Engineer: The target is a glyoxalase family protein from Cereibacter: MIDQCSLHVTDLERSRCFYDAALGRLGIPTGRAARSGVHWVGDGVEAFSINEIRSGRNARQVREAHLAFVARSRPAVDAFHAAALRAGGRNDREPGLRPEYHPNYYAALVLDPDGHRIEAVCHTPD

The starting design is a 63-residue minibinder: MYLQVRLEKEDEKGNPFELTLLAKKEDDDYELVAYAIEAENGEISIPLEEAKKFWEEYKKENQ

How does it sit?

Analyst: Every structure and effect here is computed by prediction rather than measured. The binder's third strand pairs with a target strand, V33, Y35 and V37's precursor I37 forming backbone hydrogen bonds with target V70, A68 and H66. Binder Y2, Q4, R6, T20 and L22 cover the region around target D3 to C5, V41 and A47. A binder loop passes target H66 and R117, leading into a helix whose L48 nestles among target V70, Y105, V121 and H123.

Engineer: Taking that as the parent sequence, does Q4I with A36S and I37M reduce binding?

Analyst: Yes, predicted binding falls. Binder I4 cannot make glutamine's hydrogen bond to the target D3 backbone, and the more polar S36 loses contact with target C5. Binder M37 keeps the strand pairing. Either loss could matter, but the edits can't be separated.

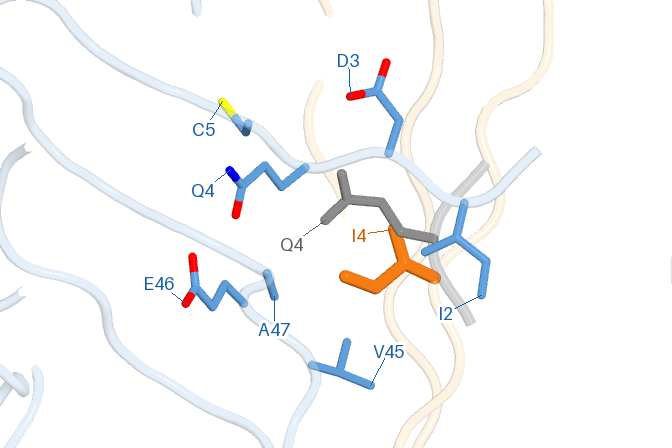
Q4I near target D3, Q4 and A47, with the old side chain gray, the new one orange and target residues blue. In every panel, a dashed line is a polar contact in that particular model; the text counts only contacts that most of the models share.

Engineer: Can you tell whether N41T damages the interface?

Analyst: Yes, binding is predicted to suffer. Binder N41 sits in the loop without a lasting target contact, and threonine only grazes target E64, so the contacts don't explain the loss.

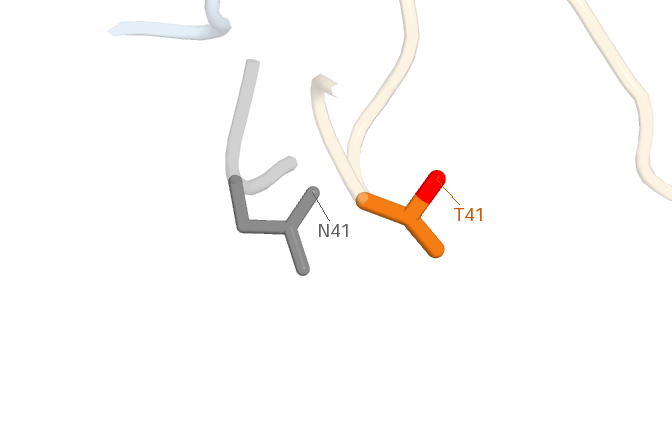
N41T, with no target residue close enough to draw.

Engineer: Would leaving out S45T mean missing a better binder?

Analyst: No, it's predicted to bind about the same. This loop position trades a hydrogen bond to target H66 for packing against it, so threonine's extra methyl may compensate. The parent sequence stays.

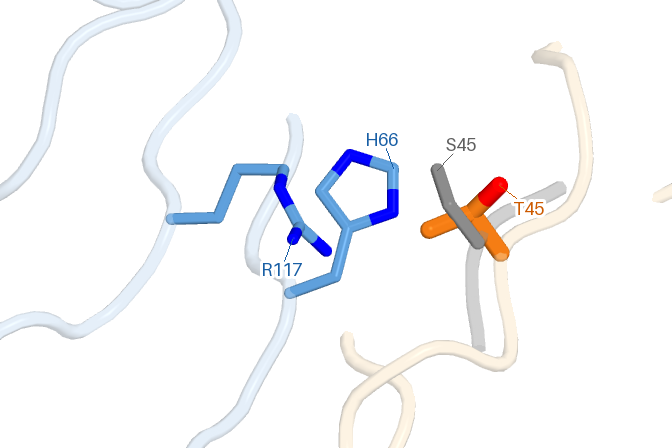
S45T beside target H66 and R117.

Engineer: Is the mutant with R6N, L22I and S45A a gain or a loss?

Analyst: A predicted loss. On the binder's first strand, the shorter N6 no longer reaches the target Q4 backbone. On the second, I22 keeps target A47 but loses V41. Binder A45 lacks the hydroxyl that bonded to target H66. Any of these could contribute.

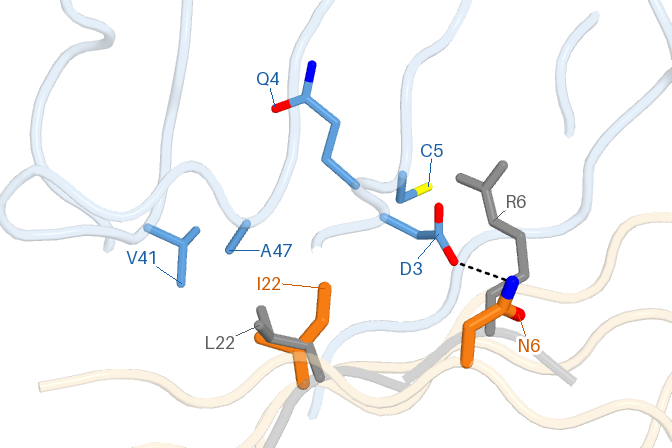
R6N and L22I with target Q4, V41 and A47.

Engineer: Does Y2R with Q4N and E40G improve affinity?

Analyst: No, predicted affinity drops sharply, and the binder can't be placed reliably. In the parent sequence, Y2 lies against target V41 and G42, Q4 bonds to target D3, and E40 has no stable partner. Replacing an aromatic ring with a charge may cost packing, but there are no trustworthy new contacts to check.

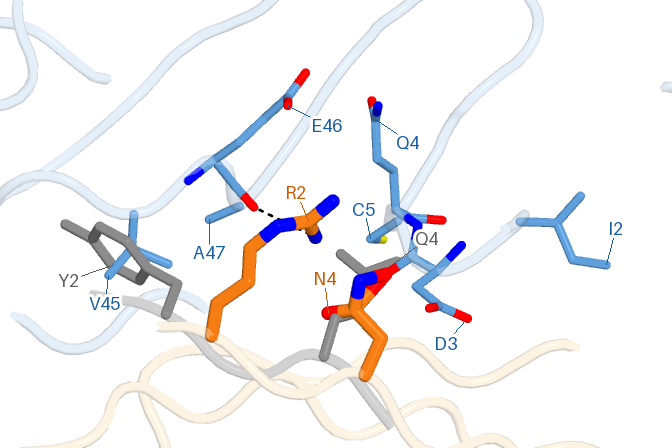
Q4N and Y2R near target D3, Q4 and V45.

Engineer: Does R6L with G42S and E49R weaken binding?

Analyst: Yes, greatly in the prediction, which leaves the binding arrangement uncertain. Leucine can't reproduce binder R6's hydrogen bond, serine restricts a flexible loop glycine, and E49R reverses a charge beside target H102 and Y105. Each is only a possible cause.

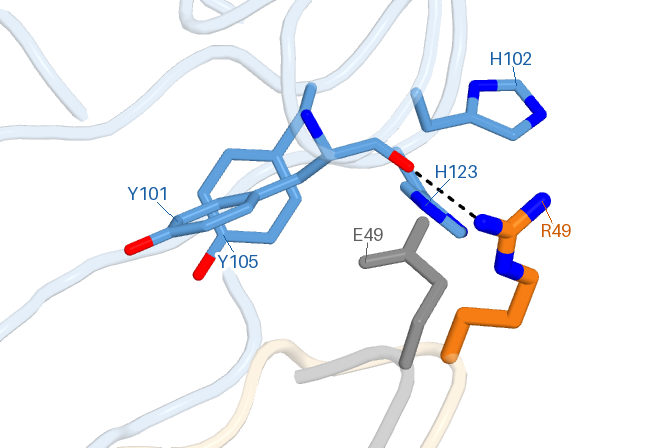
E49R with target Y101, H102, Y105 and H123.

Engineer: Does Q4K reduce binding?

Analyst: No, predicted binding holds. Lysine still rests against target Q4 and bonds to the backbone of target E46 instead of D3. One long polar side chain seems able to replace another here, though the edit isn't kept.

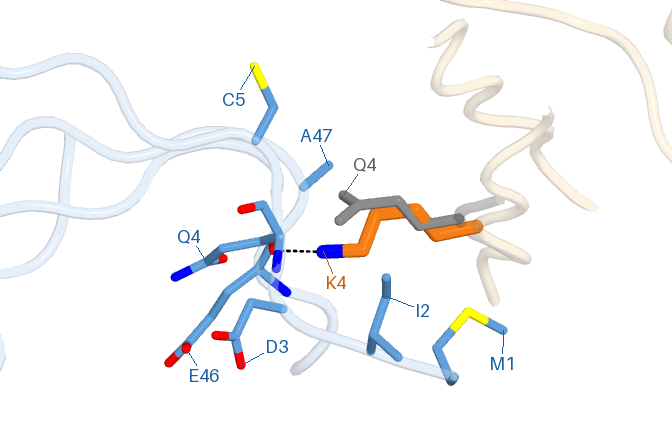
Q4K among target D3, Q4 and E46.

Engineer: Can you tell whether A34V with G42W and I44D damages the interface?

Analyst: Yes, predicted binding suffers badly, with no dependable placement. Binder A34 originally sits against target F69, G42 brushes target E64 and R117, and the I44 backbone bonds to that arginine. Added bulk or a new loop charge might disrupt the fit.

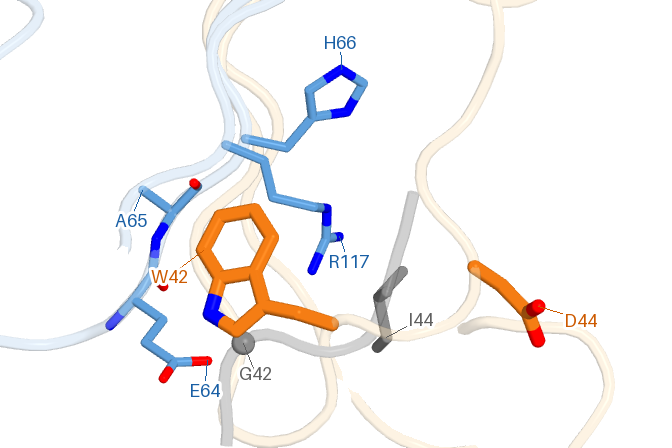
G42W and I44D laid onto the parent sequence's pose, with target E64, A65, H66 and R117.

Engineer: Would skipping I46M mean missing a better binder?

Analyst: No, modelled binding declines. Both side chains only skim target H66, but binder E38 and S45 lose hydrogen bonds to target R63 and H66, and binder E49 leaves target Y105. The branched isoleucine may help shape the loop for its neighbours.

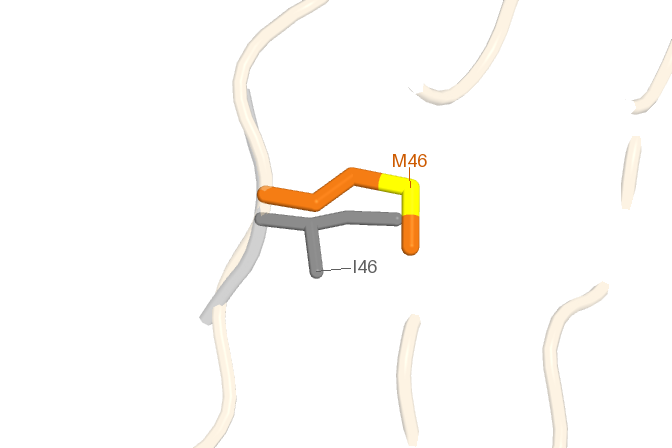
I46M, with no target residue near enough to show.

Engineer: Is I37V with E49T and K53R a gain or a loss?

Analyst: A predicted gain, and this mutant becomes the parent sequence. Binder V37 preserves the backbone pairing with target H66. In the helix, T49 keeps target Y105 but not H102, while position 53 stays off the target. Binder S45 gains packing against target H66, and binder E38 loses its bond to target R63. These shifts don't clearly explain the gain or single out an edit.

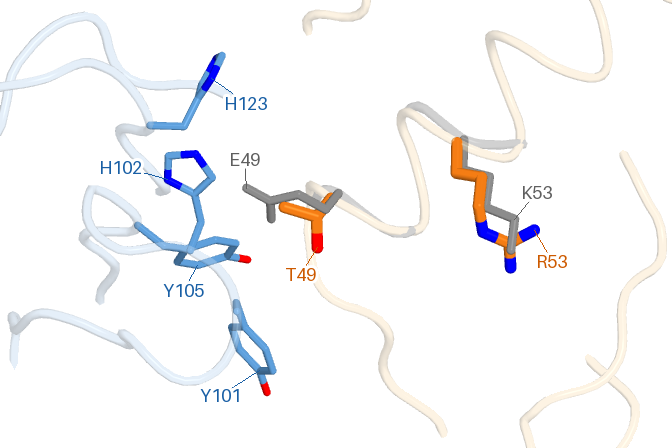
E49T and K53R with target Y101, H102, Y105 and H123.

Engineer: Does A36L improve affinity?

Analyst: Yes, predicted affinity improves, and the edit is carried forward. In the current parent sequence, this third-strand alanine touches only target C5, whereas leucine reaches target L67 too. A larger hydrophobic side chain probably fills the space between them better. That also fits the decline with serine here, although that mutant had other edits.

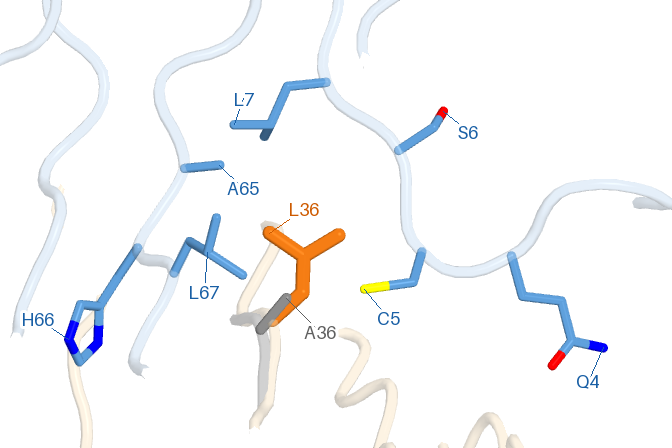
A36L among target C5, L7, A65 and L67.

Engineer: Does I44K with S45T and L48Y weaken binding?

Analyst: No, it strengthens predicted binding, and all three join the parent sequence. Binder Y48 retains leucine's packing with target V70, Y105, V121 and H123 and adds a hydrogen bond to that histidine. Binder positions 44 and 45 give up hydrogen bonds to target R117, while the I46 backbone gains one to target H66. Binder T49 also picks up target Y101.

Tyrosine's ring and hydroxyl plausibly suit this partly aromatic, partly polar pocket, and S45T alone was neutral earlier, but nothing isolates L48Y. The gain comes despite binder K24 approaching the similarly positive target R72.

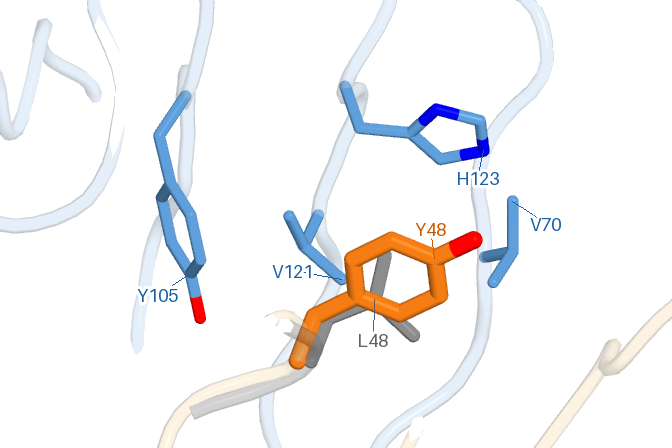
L48Y with target V70, Y105, V121 and H123.

Engineer: Does E43S reduce binding?

Analyst: No, computed binding holds. The loop glutamate only brushes target R117, and serine lightly touches both target E64 and R117. The charge seems dispensable, and the parent sequence stays.

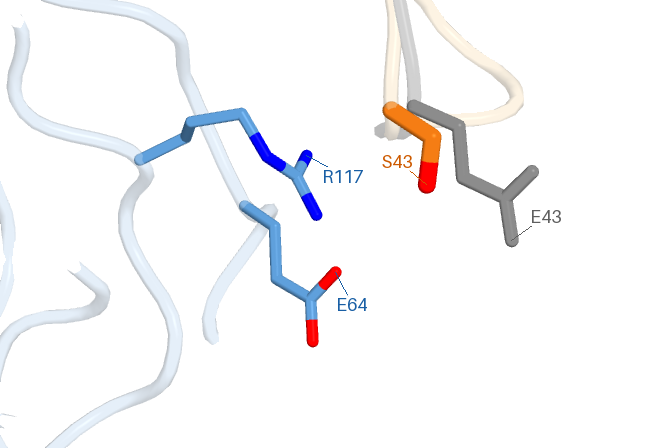
E43S near target E64 and R117.

Engineer: Can you tell whether Q4T with E43S and Y58W damages the interface?

Analyst: Binding is expected to hold. Binder Q4 now bonds to the target C5 backbone, and threonine swaps that for a glancing contact with target E46. Binder S43 remains peripheral, and helix position 58 has no regular target contact with either ring. That hydrogen bond appears inessential here. None of the edits is kept.

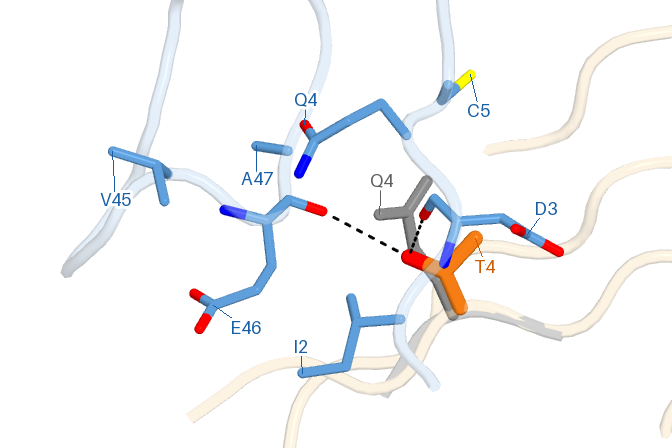
Q4T near target C5 and E46.

Engineer: Would omitting F54I mean missing a better binder?

Analyst: No, predicted binding is about the same, so F54 stays. Neither side chain at this binder helix position engages the target. Binder T49 loses a contact with target H102 that it has regained in the parent sequence, at no evident cost.

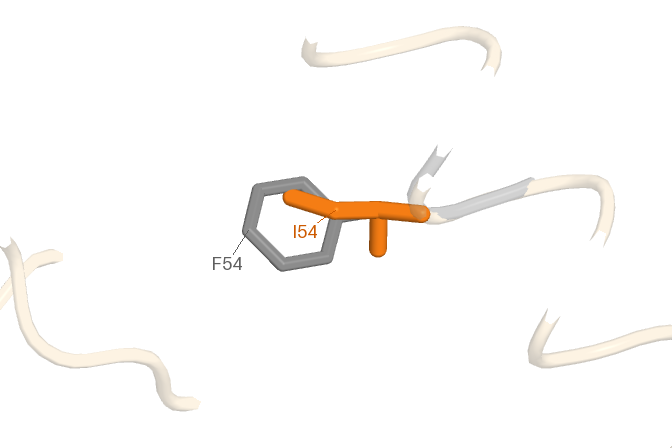
F54I, with no target residue within drawing range.

Engineer: Is A23G a gain or a loss?

Analyst: Seemingly neither, by the prediction. Glycine can loosen a strand, but this second-strand position makes no persistent target contact either way. The parent sequence is unchanged.

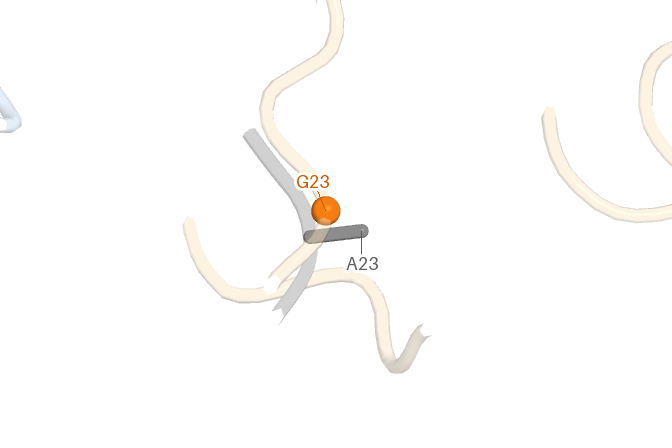
A23G, with no target residue close enough to appear.

Engineer: Does Q4T with E43S and T45S improve affinity?

Analyst: No, predicted affinity is steady, and the edits aren't adopted. Binder T4 bonds to the backbone of target D3 instead of C5, and binder S43 and S45 bond to target E64 and R117. Meanwhile binder I46 loses its bond to target H66, and binder T20 leaves target Q4. The gains and losses may cancel.

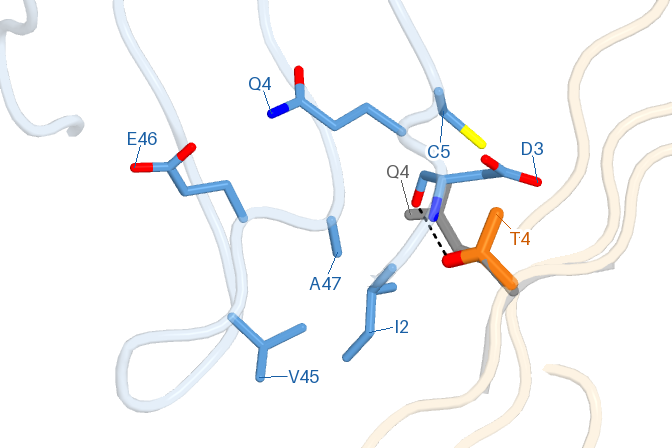
Q4T beside target D3, Q4 and C5.

Engineer: Which design is best overall?

Analyst: The one carrying A36L, I37V, I44K, S45T, L48Y, E49T and K53R. It is predicted to bind far better than the start, with a confidently modelled interface: MYLQVRLEKEDEKGNPFELTLLAKKEDDDYELVAYLVEAENGEKTIPYTEAKRFWEEYKKENQ

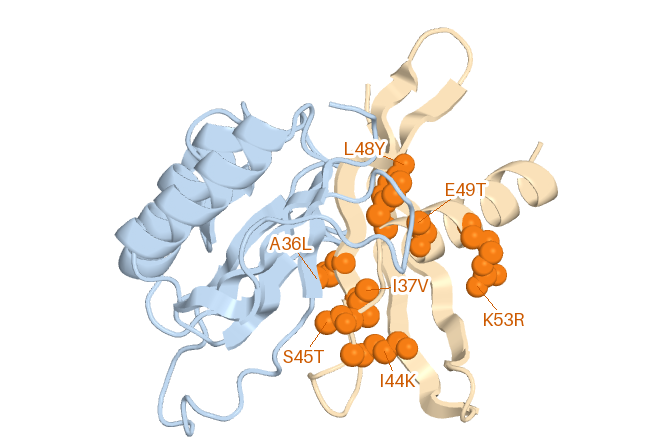
The final complex, with the target pale blue, the binder pale orange and side chains that differ from the start as orange spheres.

Engineer: What does this target want from a binder?

Analyst: The predictions favor a strand whose positions 33, 35 and 37 pair with the backbone of target V70, A68 and H66, with a hydrophobic leucine at 36 reaching target C5 and L67. They favor covering the target V70, Y105, V121 and H123 pocket from position 48, where the best design has tyrosine, flanked by P47 and T49 against target Y101 and Y105. Binder Y48 and T49 are supported only within groups of edits.

In that design, binder Y2 lays a ring on target V41 and G42. Serine or threonine suits binder position 45 beside target H66, and positions 4 and 43 tolerate the polar swaps to lysine or threonine and to serine, respectively. The predictions disfavor N41T and I46M despite their scant target contact, along with combinations that strip contacts from the binder's first two strands or put bulk and negative charge at positions 34, 42 and 44.